# Designing a nanobody against anti-sigma F factor antagonist

The target is anti-sigma F factor antagonist: MQIDFEMTDEILIASLNGELDHHTGAVIREEIDKTIDAFHSRHLIFNFEKVSFMDSSGIGVIMGRYNKITQLGGKLLITGCNEYIDRILDMSGIYTIAVRMTTLEEAIEKMKTETSEEEVEGSDR

The starting nanobody, numbered sequentially rather than by an antibody scheme: EVQLVESGGGLVQAGESLRLSCAASGSITSNYDAGWYRQPPGKQREGVAAIKSNGETHYAESVKGRFAISKANAKNTVYLQMNSLRPEDTAVYYCKVWQRGRAYWGQGTQVTVSS

Predicted complex (target, then binder):
Amino acid sequence: MQIDFEMTDEILIASLNGELDHHTGAVIREEIDKTIDAFHSRHLIFNFEKVSFMDSSGIGVIMGRYNKITQLGGKLLITGCNEYIDRILDMSGIYTIAVRMTTLEEAIEKMKTETSEEEVEGSDR
Amino acid sequence: EVQLVESGGGLVQAGESLRLSCAASGSITSNYDAGWYRQPPGKQREGVAAIKSNGETHYAESVKGRFAISKANAKNTVYLQMNSLRPEDTAVYYCKVWQRGRAYWGQGTQVTVSS
Repeated sequence: MQIDFEMTDEILIASLNGELDHHTGAVIREEIDKTIDAFHSRHLIFNFEKVSFMDSSGIGVIMGRYNKITQLGGKLLITGCNEYIDRILDMSGIYTIAVRMTTLEEAIEKMKTETSEEEVEGSDR
Repeated sequence: EVQLVESGGGLVQAGESLRLSCAASGSITSNYDAGWYRQPPGKQREGVAAIKSNGETHYAESVKGRFAISKANAKNTVYLQMNSLRPEDTAVYYCKVWQRGRAYWGQGTQVTVSS
């Protein structure tokens, strides 16, 4: 399992490559959390374009990152799922808490709009 | 209010080194996290390196082993040592500081790496 990170302002994009299971979940969890803390990320986008397999351990990784991101006041977006992964996430209820997006580009654009609105509110007095 | 001023950019040959400085002034304390970002021509600004107030560092994969972030708390200055520069490192480099729930940006300094 490989993780590629892209950091844009308050957004962390985690592109996963391979299988998300009980063997890989702990390392993925640790690497994502460290990167969020280092760059003060508020929002997280999971890019599942190259994820070939996921089990119930993967649901736990997603849920844990959702809890962390919401404590920071942000949103969790998921994009790029193949049909198999998409069905697992849907049946597990993940799409009731995470935003499903078709492409990574759409997810980035959605978060840019929301981030810009938030920053305008912060320049009082 | 925190003001950030970057310096040290310039035109260099591939394989050479540069050191960027980011001087913080105004209502800055010694308890801040800092980072360097860059915006390549025609692309979005991307995170390069971060250093927490406790000294822990983190780097983008593309610069690990070549770049080093550091800070001098007595001078409220953040540094980025850039070694083994490549043409793809060409960008405007920005300093960012996080303090007390707010983020501050510098104006940027141009780094151009020719082959």

All structures and outcomes here are computed predictions, untested by experiment.

## 1. H58L

Q: Does H58L weaken the interaction between binder and target?

A: No, the predicted interaction tightens. In the binder's CDR2 loop, His58 hydrogen-bonds to target Thr35 and rests against Thr35, Ala38 and Phe39. Leucine gives up the hydrogen bond but keeps that packing and also reaches target Lys34. This face of the target helix seems to reward a nonpolar fit more than a polar bond. H58L is carried forward.

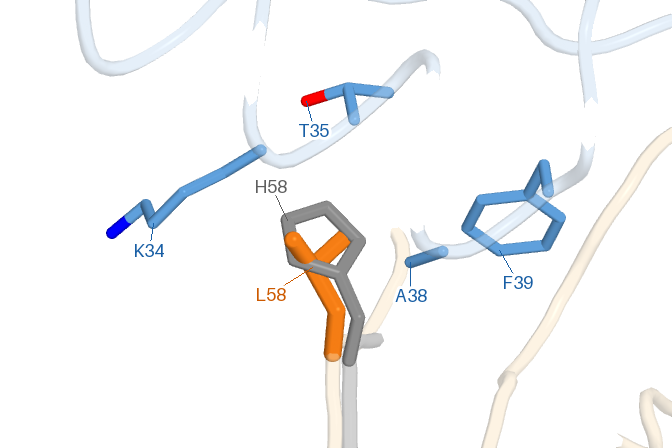
H58L, with the old side chain in gray, the new one in orange, and target Lys34, Thr35, Ala38 and Phe39 in blue. These views use one predicted model apiece and draw its polar contacts as dashes; only those that persist from model to model count as bonds in the text.

## 2. D33Y

Q: Plainly put, does D33Y help or harm binding?

A: It harms predicted binding badly. The binder's Asp33, in CDR1, lies against target His40 and hydrogen-bonds to it. With tyrosine there, the binder cannot be placed reliably on the target. A large ring is probably a poor substitute for a short carboxylate beside this histidine.

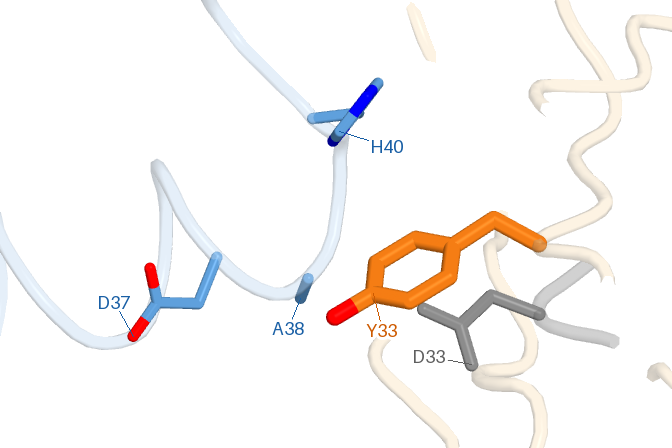
D33Y beside target Asp37, Ala38 and His40.

## 3. D33S and A50S

Q: Do D33S and A50S together favour binding or disfavour it?

A: They disfavour it in the prediction. The binder's Ser33 still hydrogen-bonds to target His40 but loses aspartate's packing. In CDR2, Ser50 keeps alanine's contacts with target Ala38 and Phe39 and adds a hydrogen bond to the Ala38 backbone. The pair loses despite that extra bond, and neither change can be blamed alone.

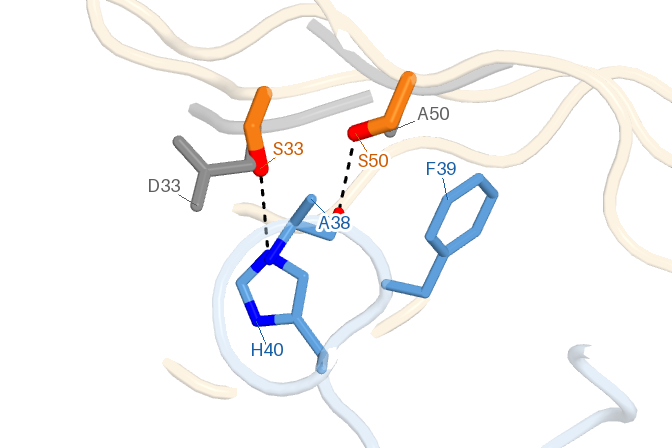
D33S and A50S with target Ala38, Phe39 and His40.

## 4. R102G

Q: Does the R102G variant outperform the best design so far at binding?

A: No, they are predicted to perform alike. Neither arginine nor glycine at this CDR3 position makes lasting contact with the target, which may be why removing a long, charged side chain matters so little. The change is not kept.

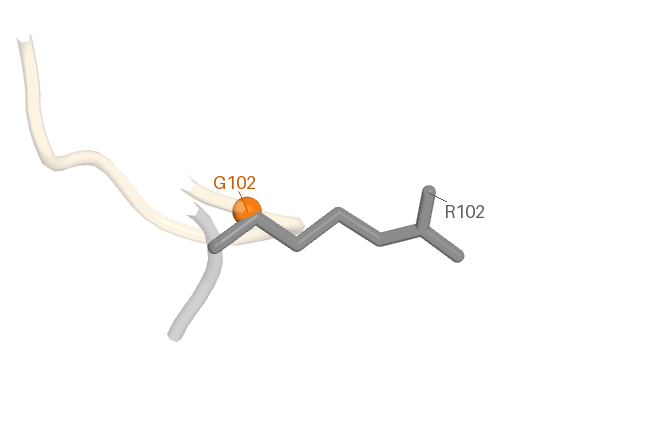
R102G, with no target residue near enough to draw.

## 5. W98S

Q: Does W98S compromise recognition of the target?

A: Yes, predicted recognition is severely compromised. The binder's Trp98, in CDR3, lies against target Phe39 and His40, whereas the serine variant has no dependable bound position. Tryptophan offers those two rings a broad, flat surface that a small polar side chain presumably cannot replace.

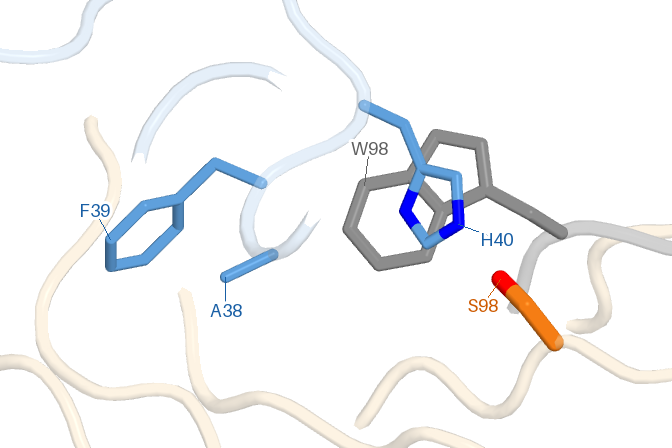
W98S beside target Ala38, Phe39 and His40.

## 6. A50I

Q: Does A50I weaken the interaction?

A: Yes, it greatly weakens the modelled interaction. The binder's Ala50 sits against target Ala38 and Phe39, and with isoleucine no convincing complex emerges. More hydrocarbon might seem to suit these nonpolar neighbours, but there appears to be little room beyond alanine's methyl group.

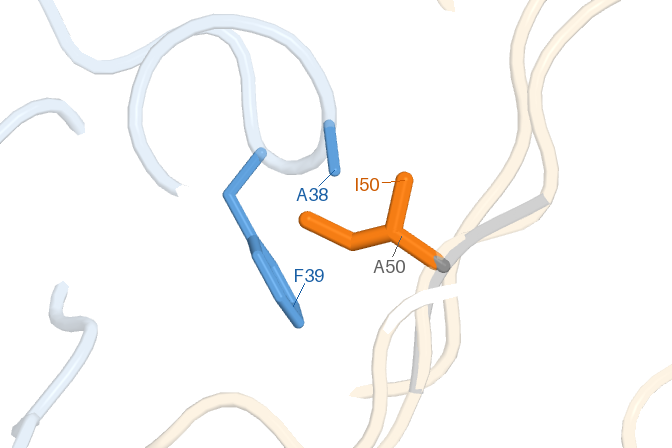
A50I laid onto the earlier design's pose, with target Ala38 and Phe39.

## 7. A50V

Q: Does A50V help binding or harm it?

A: It does great harm to predicted binding. Valine touches target Ala38 and Phe39 as alanine does, but the binder's Trp98 loses its contact with Phe39. The branched side chain may wedge the surfaces apart, preserving its own contacts at the expense of a neighbour's.

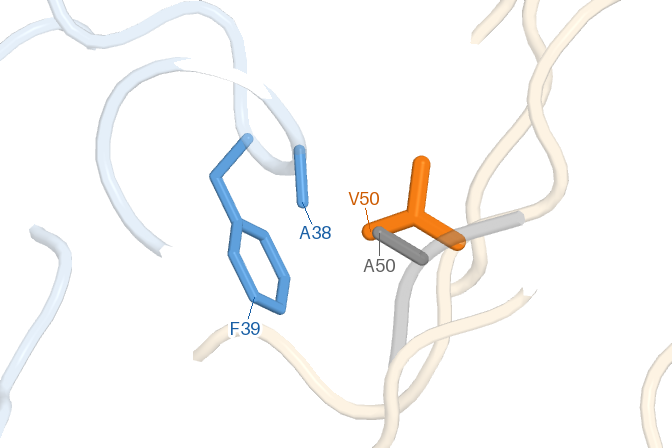
A50V with target Ala38 and Phe39.

## 8. D33Y and W98D

Q: Does combining D33Y with W98D favour binding or disfavour it?

A: It strongly disfavours computed binding. The changes replace both Asp33, the binder's hydrogen-bond partner for target His40, and Trp98, which covers target Phe39 and His40. No reliable arrangement of the two proteins results. Since D33Y is already very damaging alone, this says little about W98D itself.

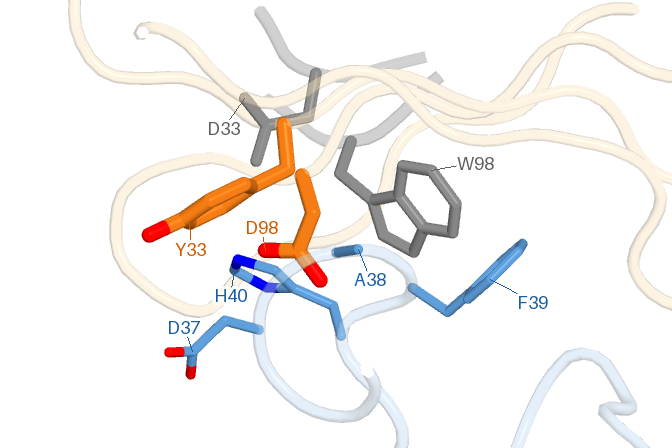
D33Y and W98D near target Asp37, Ala38, Phe39 and His40.

## 9. D33L

Q: Does the D33L variant bind better than the best design so far?

A: No, it is predicted to underperform by a wide margin. Leucine branches much as aspartate does, but its side chain cannot hydrogen-bond to target His40, and the binder's placement becomes uncertain. The nonpolar chemistry that suits binder position 58 seems out of place here.

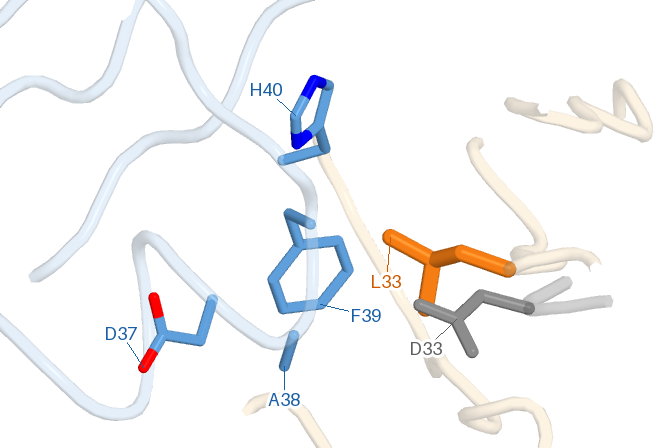
D33L beside target Asp37, Ala38, Phe39 and His40.

## 10. W98E

Q: Does W98E compromise recognition of the target?

A: Yes, modelled recognition suffers greatly. Without tryptophan against target Phe39 and His40, the binder finds no well-defined seat. Glutamate could in principle pair with a histidine, but it lacks the aromatic surface, and its charge is probably costly to bury beside phenylalanine.

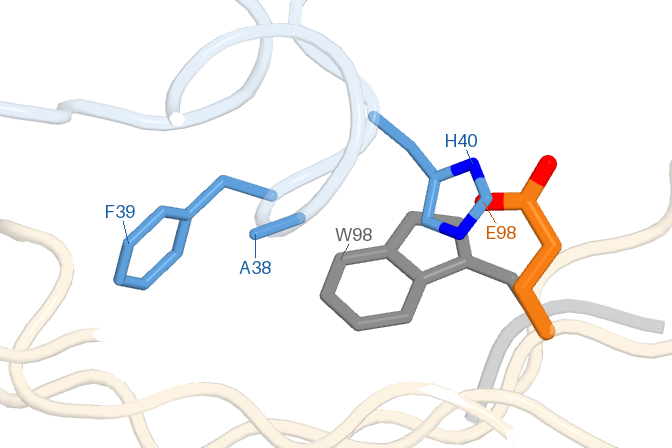
W98E with target Ala38, Phe39 and His40.

## 11. D33N

Q: Does D33N weaken the interaction?

A: Yes, the predicted interaction weakens sharply. Asparagine nearly matches aspartate in size and can form hydrogen bonds, yet no trustworthy complex is found. This suggests that the contact with target His40 benefits from aspartate's negative charge, or from having acceptor oxygens on both branches.

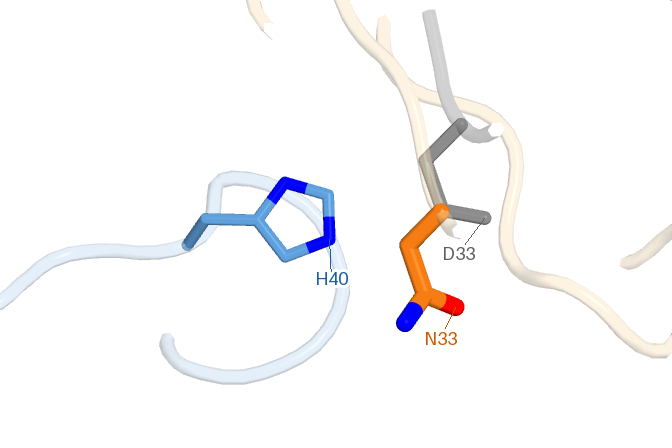
D33N beside target His40.

## 12. K52G and L58Y

Q: In plain terms, do K52G and L58Y help or harm?

A: Together they harm predicted binding. In CDR2, Lys52 only grazes target Asp37, and glycine makes no stable contact. Tyr58 keeps leucine's packing with target Lys34 and Ala38 but loses Thr35 and Phe39.

Elsewhere, the binder's Glu61 gains a backbone hydrogen bond with target Phe5 and presses against target Asp4, bringing negative charges together. Poorer packing on the helix or this repulsion could explain the loss, but the effects of the two changes cannot be separated.

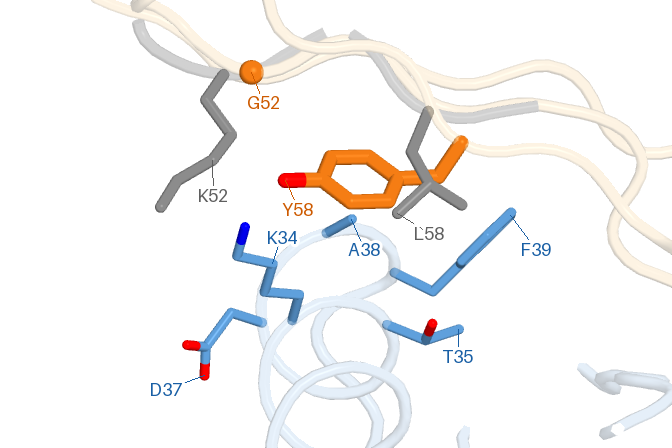
K52G and L58Y with target Lys34, Thr35, Asp37, Ala38 and Phe39.

## 13. K52Q and A103S

Q: Do K52Q and A103S favour binding or disfavour it?

A: They favour it, according to the prediction. Where the binder's Lys52 merely brushes target Asp37, Gln52 settles against Ala38. Position 103, in CDR3, holds no lasting contact as either alanine or serine. A neutral glutamine fitting against the helix is the more visible explanation, although neither change is tried alone. Both are carried forward, joining H58L.

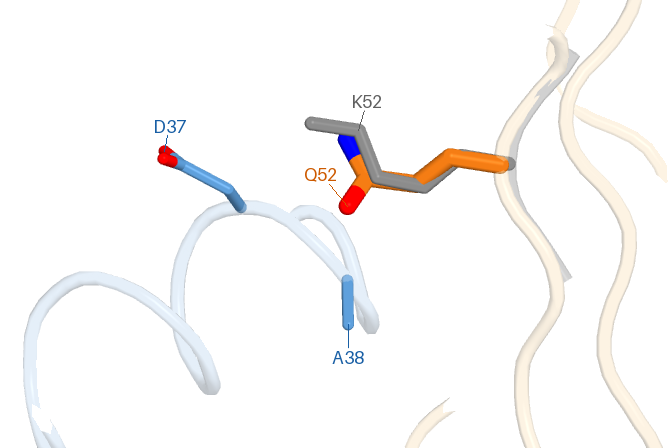
K52Q beside target Asp37 and Ala38.

## 14. N31D

Q: Does the N31D variant outperform the best design so far?

A: No, their computed binding is about the same. This CDR1 position has no persistent target contact before or after, so the added charge apparently finds no partner. Asparagine and aspartate seem interchangeable here, unlike at binder position 33. The binder keeps Asn31.

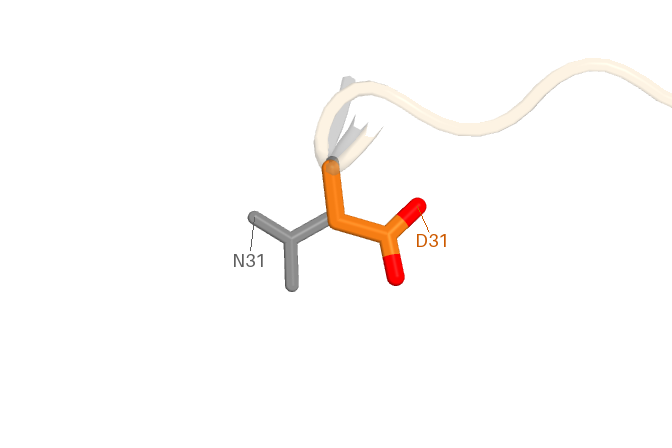
N31D, with no target residue close enough to show.

## 15. K96R

Q: Does K96R compromise recognition of the target?

A: No, predicted recognition improves. In CDR3, Lys96 forms a salt bridge with target Asp9. Arginine instead hydrogen-bonds to the Asp9 backbone and pairs with target Glu10, while the binder's framework Arg45 regains the salt bridge to Asp9 seen in the starting design. Arginine's longer reach and forked tip probably let each acid on this loop have its own positive partner. K96R is carried forward.

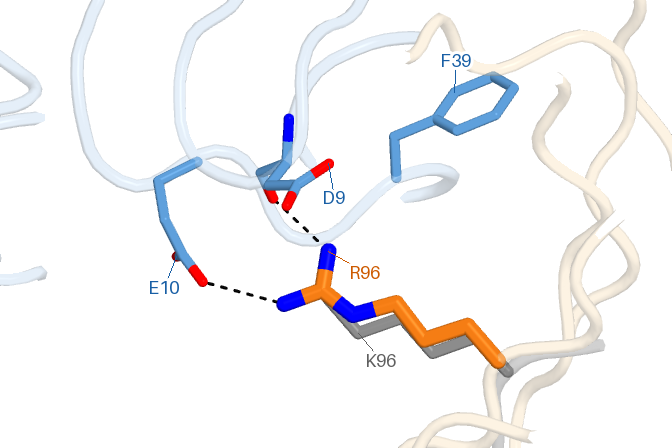
K96R with target Asp9, Glu10 and Phe39.

## 16. A50T and R96K

Q: Do A50T and R96K weaken the interaction?

A: Yes, the modelled interaction is far weaker. The binder's Thr50 keeps the packing with target Ala38 and Phe39 and adds a hydrogen bond to the Ala38 backbone, but framework Tyr37 loses touch with Phe39. Lys96 returns to a salt bridge with target Asp9, leaving Glu10, and binder Arg45 loses its own bridge to Asp9. The reversal undoes an earlier gain, and threonine, branched like valine, may add crowding.

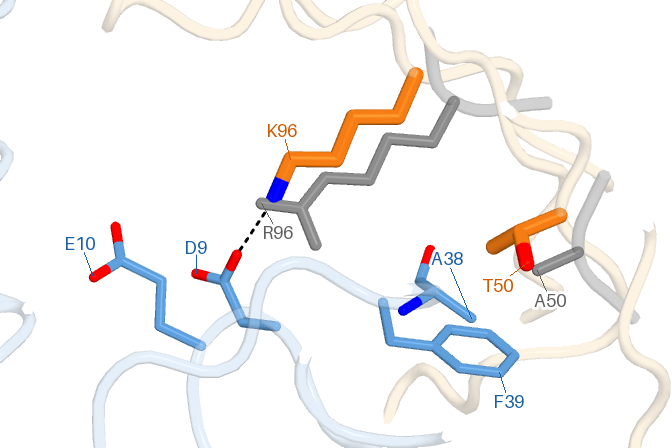
A50T and R96K near target Asp9, Glu10, Ala38 and Phe39.

## 17. D33S and A50G

Q: Do D33S and A50G help binding or harm it?

A: They harm predicted binding severely. The binder's Asp33 and Ala50 normally meet target His40, Ala38 and Phe39, and trimming both leaves no credible docking arrangement. Glycine removes a methyl group and loosens the backbone, so position 50 might also be too small, but the accompanying D33S leaves that open.

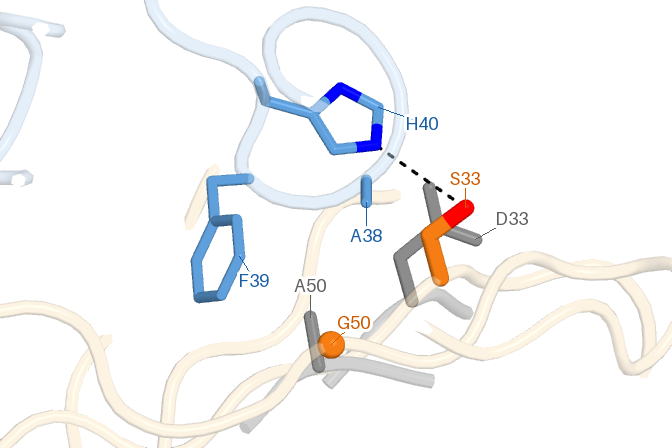
D33S and A50G with target Ala38, Phe39 and His40.

## 18. A50F and W98L

Q: Does pairing A50F with W98L favour binding or disfavour it?

A: It heavily disfavours binding in the prediction. Both original binder residues touch target Phe39, and enlarging one while shrinking the other leaves the complex unresolved. Bulk apparently cannot simply be moved between these positions, though the share of each change is unknown.

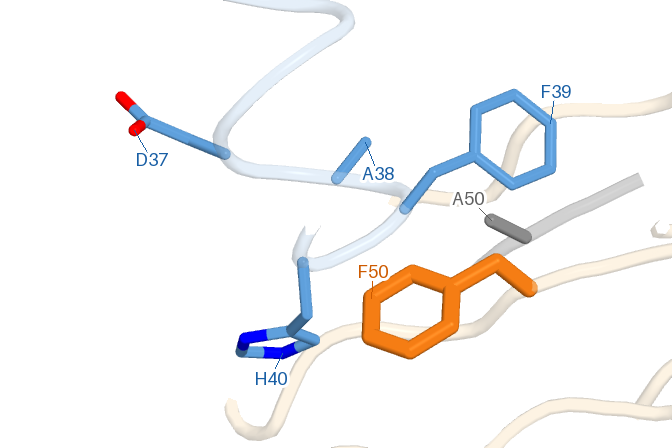
A50F beside target Asp37, Ala38, Phe39 and His40.

## 19. W98Q

Q: Does the W98Q variant outperform the best design so far at binding?

A: No, it is predicted to underperform. Glutamine keeps tryptophan's contact with target His40 but loses Phe39. The binder's Tyr37 and Arg96 gain hydrogen bonds to the Phe39 backbone, while its Leu58 parts from target Lys34. A fairly long, neutral side chain seems to do part of tryptophan's job, but the new bonds do not appear to repay the lost packing. Trp98 stays.

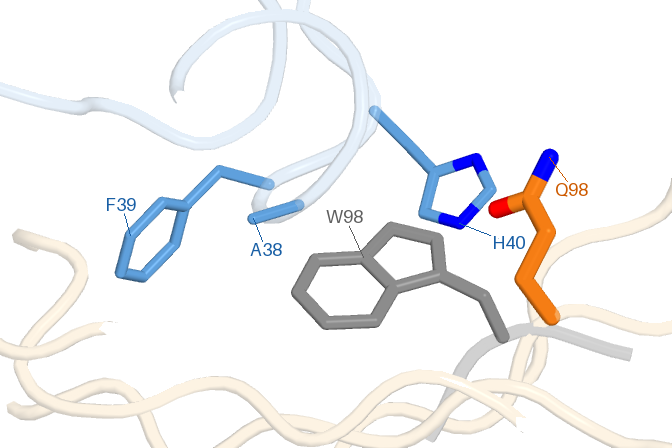
W98Q with target Ala38, Phe39 and His40.

## What this target wants from a binder

The best design overall is variant 15: EVQLVESGGGLVQAGESLRLSCAASGSITSNYDAGWYRQPPGKQREGVAAIQSNGETLYAESVKGRFAISKANAKNTVYLQMNSLRPEDTAVYYCRVWQRGRSYWGQGTQVTVSS

It carries H58L, K52Q, A103S and K96R, has a confidently modelled interface, and is predicted to bind far better than the starting nanobody.

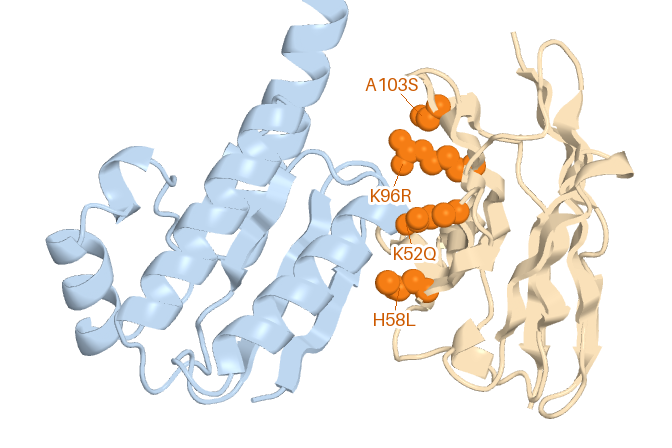
The final complex, with the target in pale blue, the binder in pale orange, and side chains that differ from the start as orange spheres.

The predictions favour a close fit around target Ala38, Phe39 and His40, where a helix gives way to a loop. The binder does best with aspartate at 33 to hydrogen-bond to His40, a small alanine at 50 against Ala38 and Phe39, and a broad tryptophan at 98 across Phe39 and His40. Along the helix, the predictions prefer a nonpolar leucine at binder position 58. Glutamine at 52 adds packing, though its benefit is seen only together with A103S.

At the target's acidic loop, they favour positive partners: binder Arg96 for Glu10, with Arg45 meeting Asp9. Other framework contacts, never varied here, complete the modelled interface. The binder's Gly47 makes a backbone hydrogen bond with target Met7, and its Tyr37, Gln44 and Trp105 rest against target Phe39, Thr8 and Asp9, respectively.

The predictions argue against branched or bulky residues at binder position 50, against replacing Asp33 even with asparagine, and against trading away packing on target Phe39 for extra hydrogen bonds. The changes tried at binder positions 31 and 102, which lack stable target contacts, offer no predicted gain.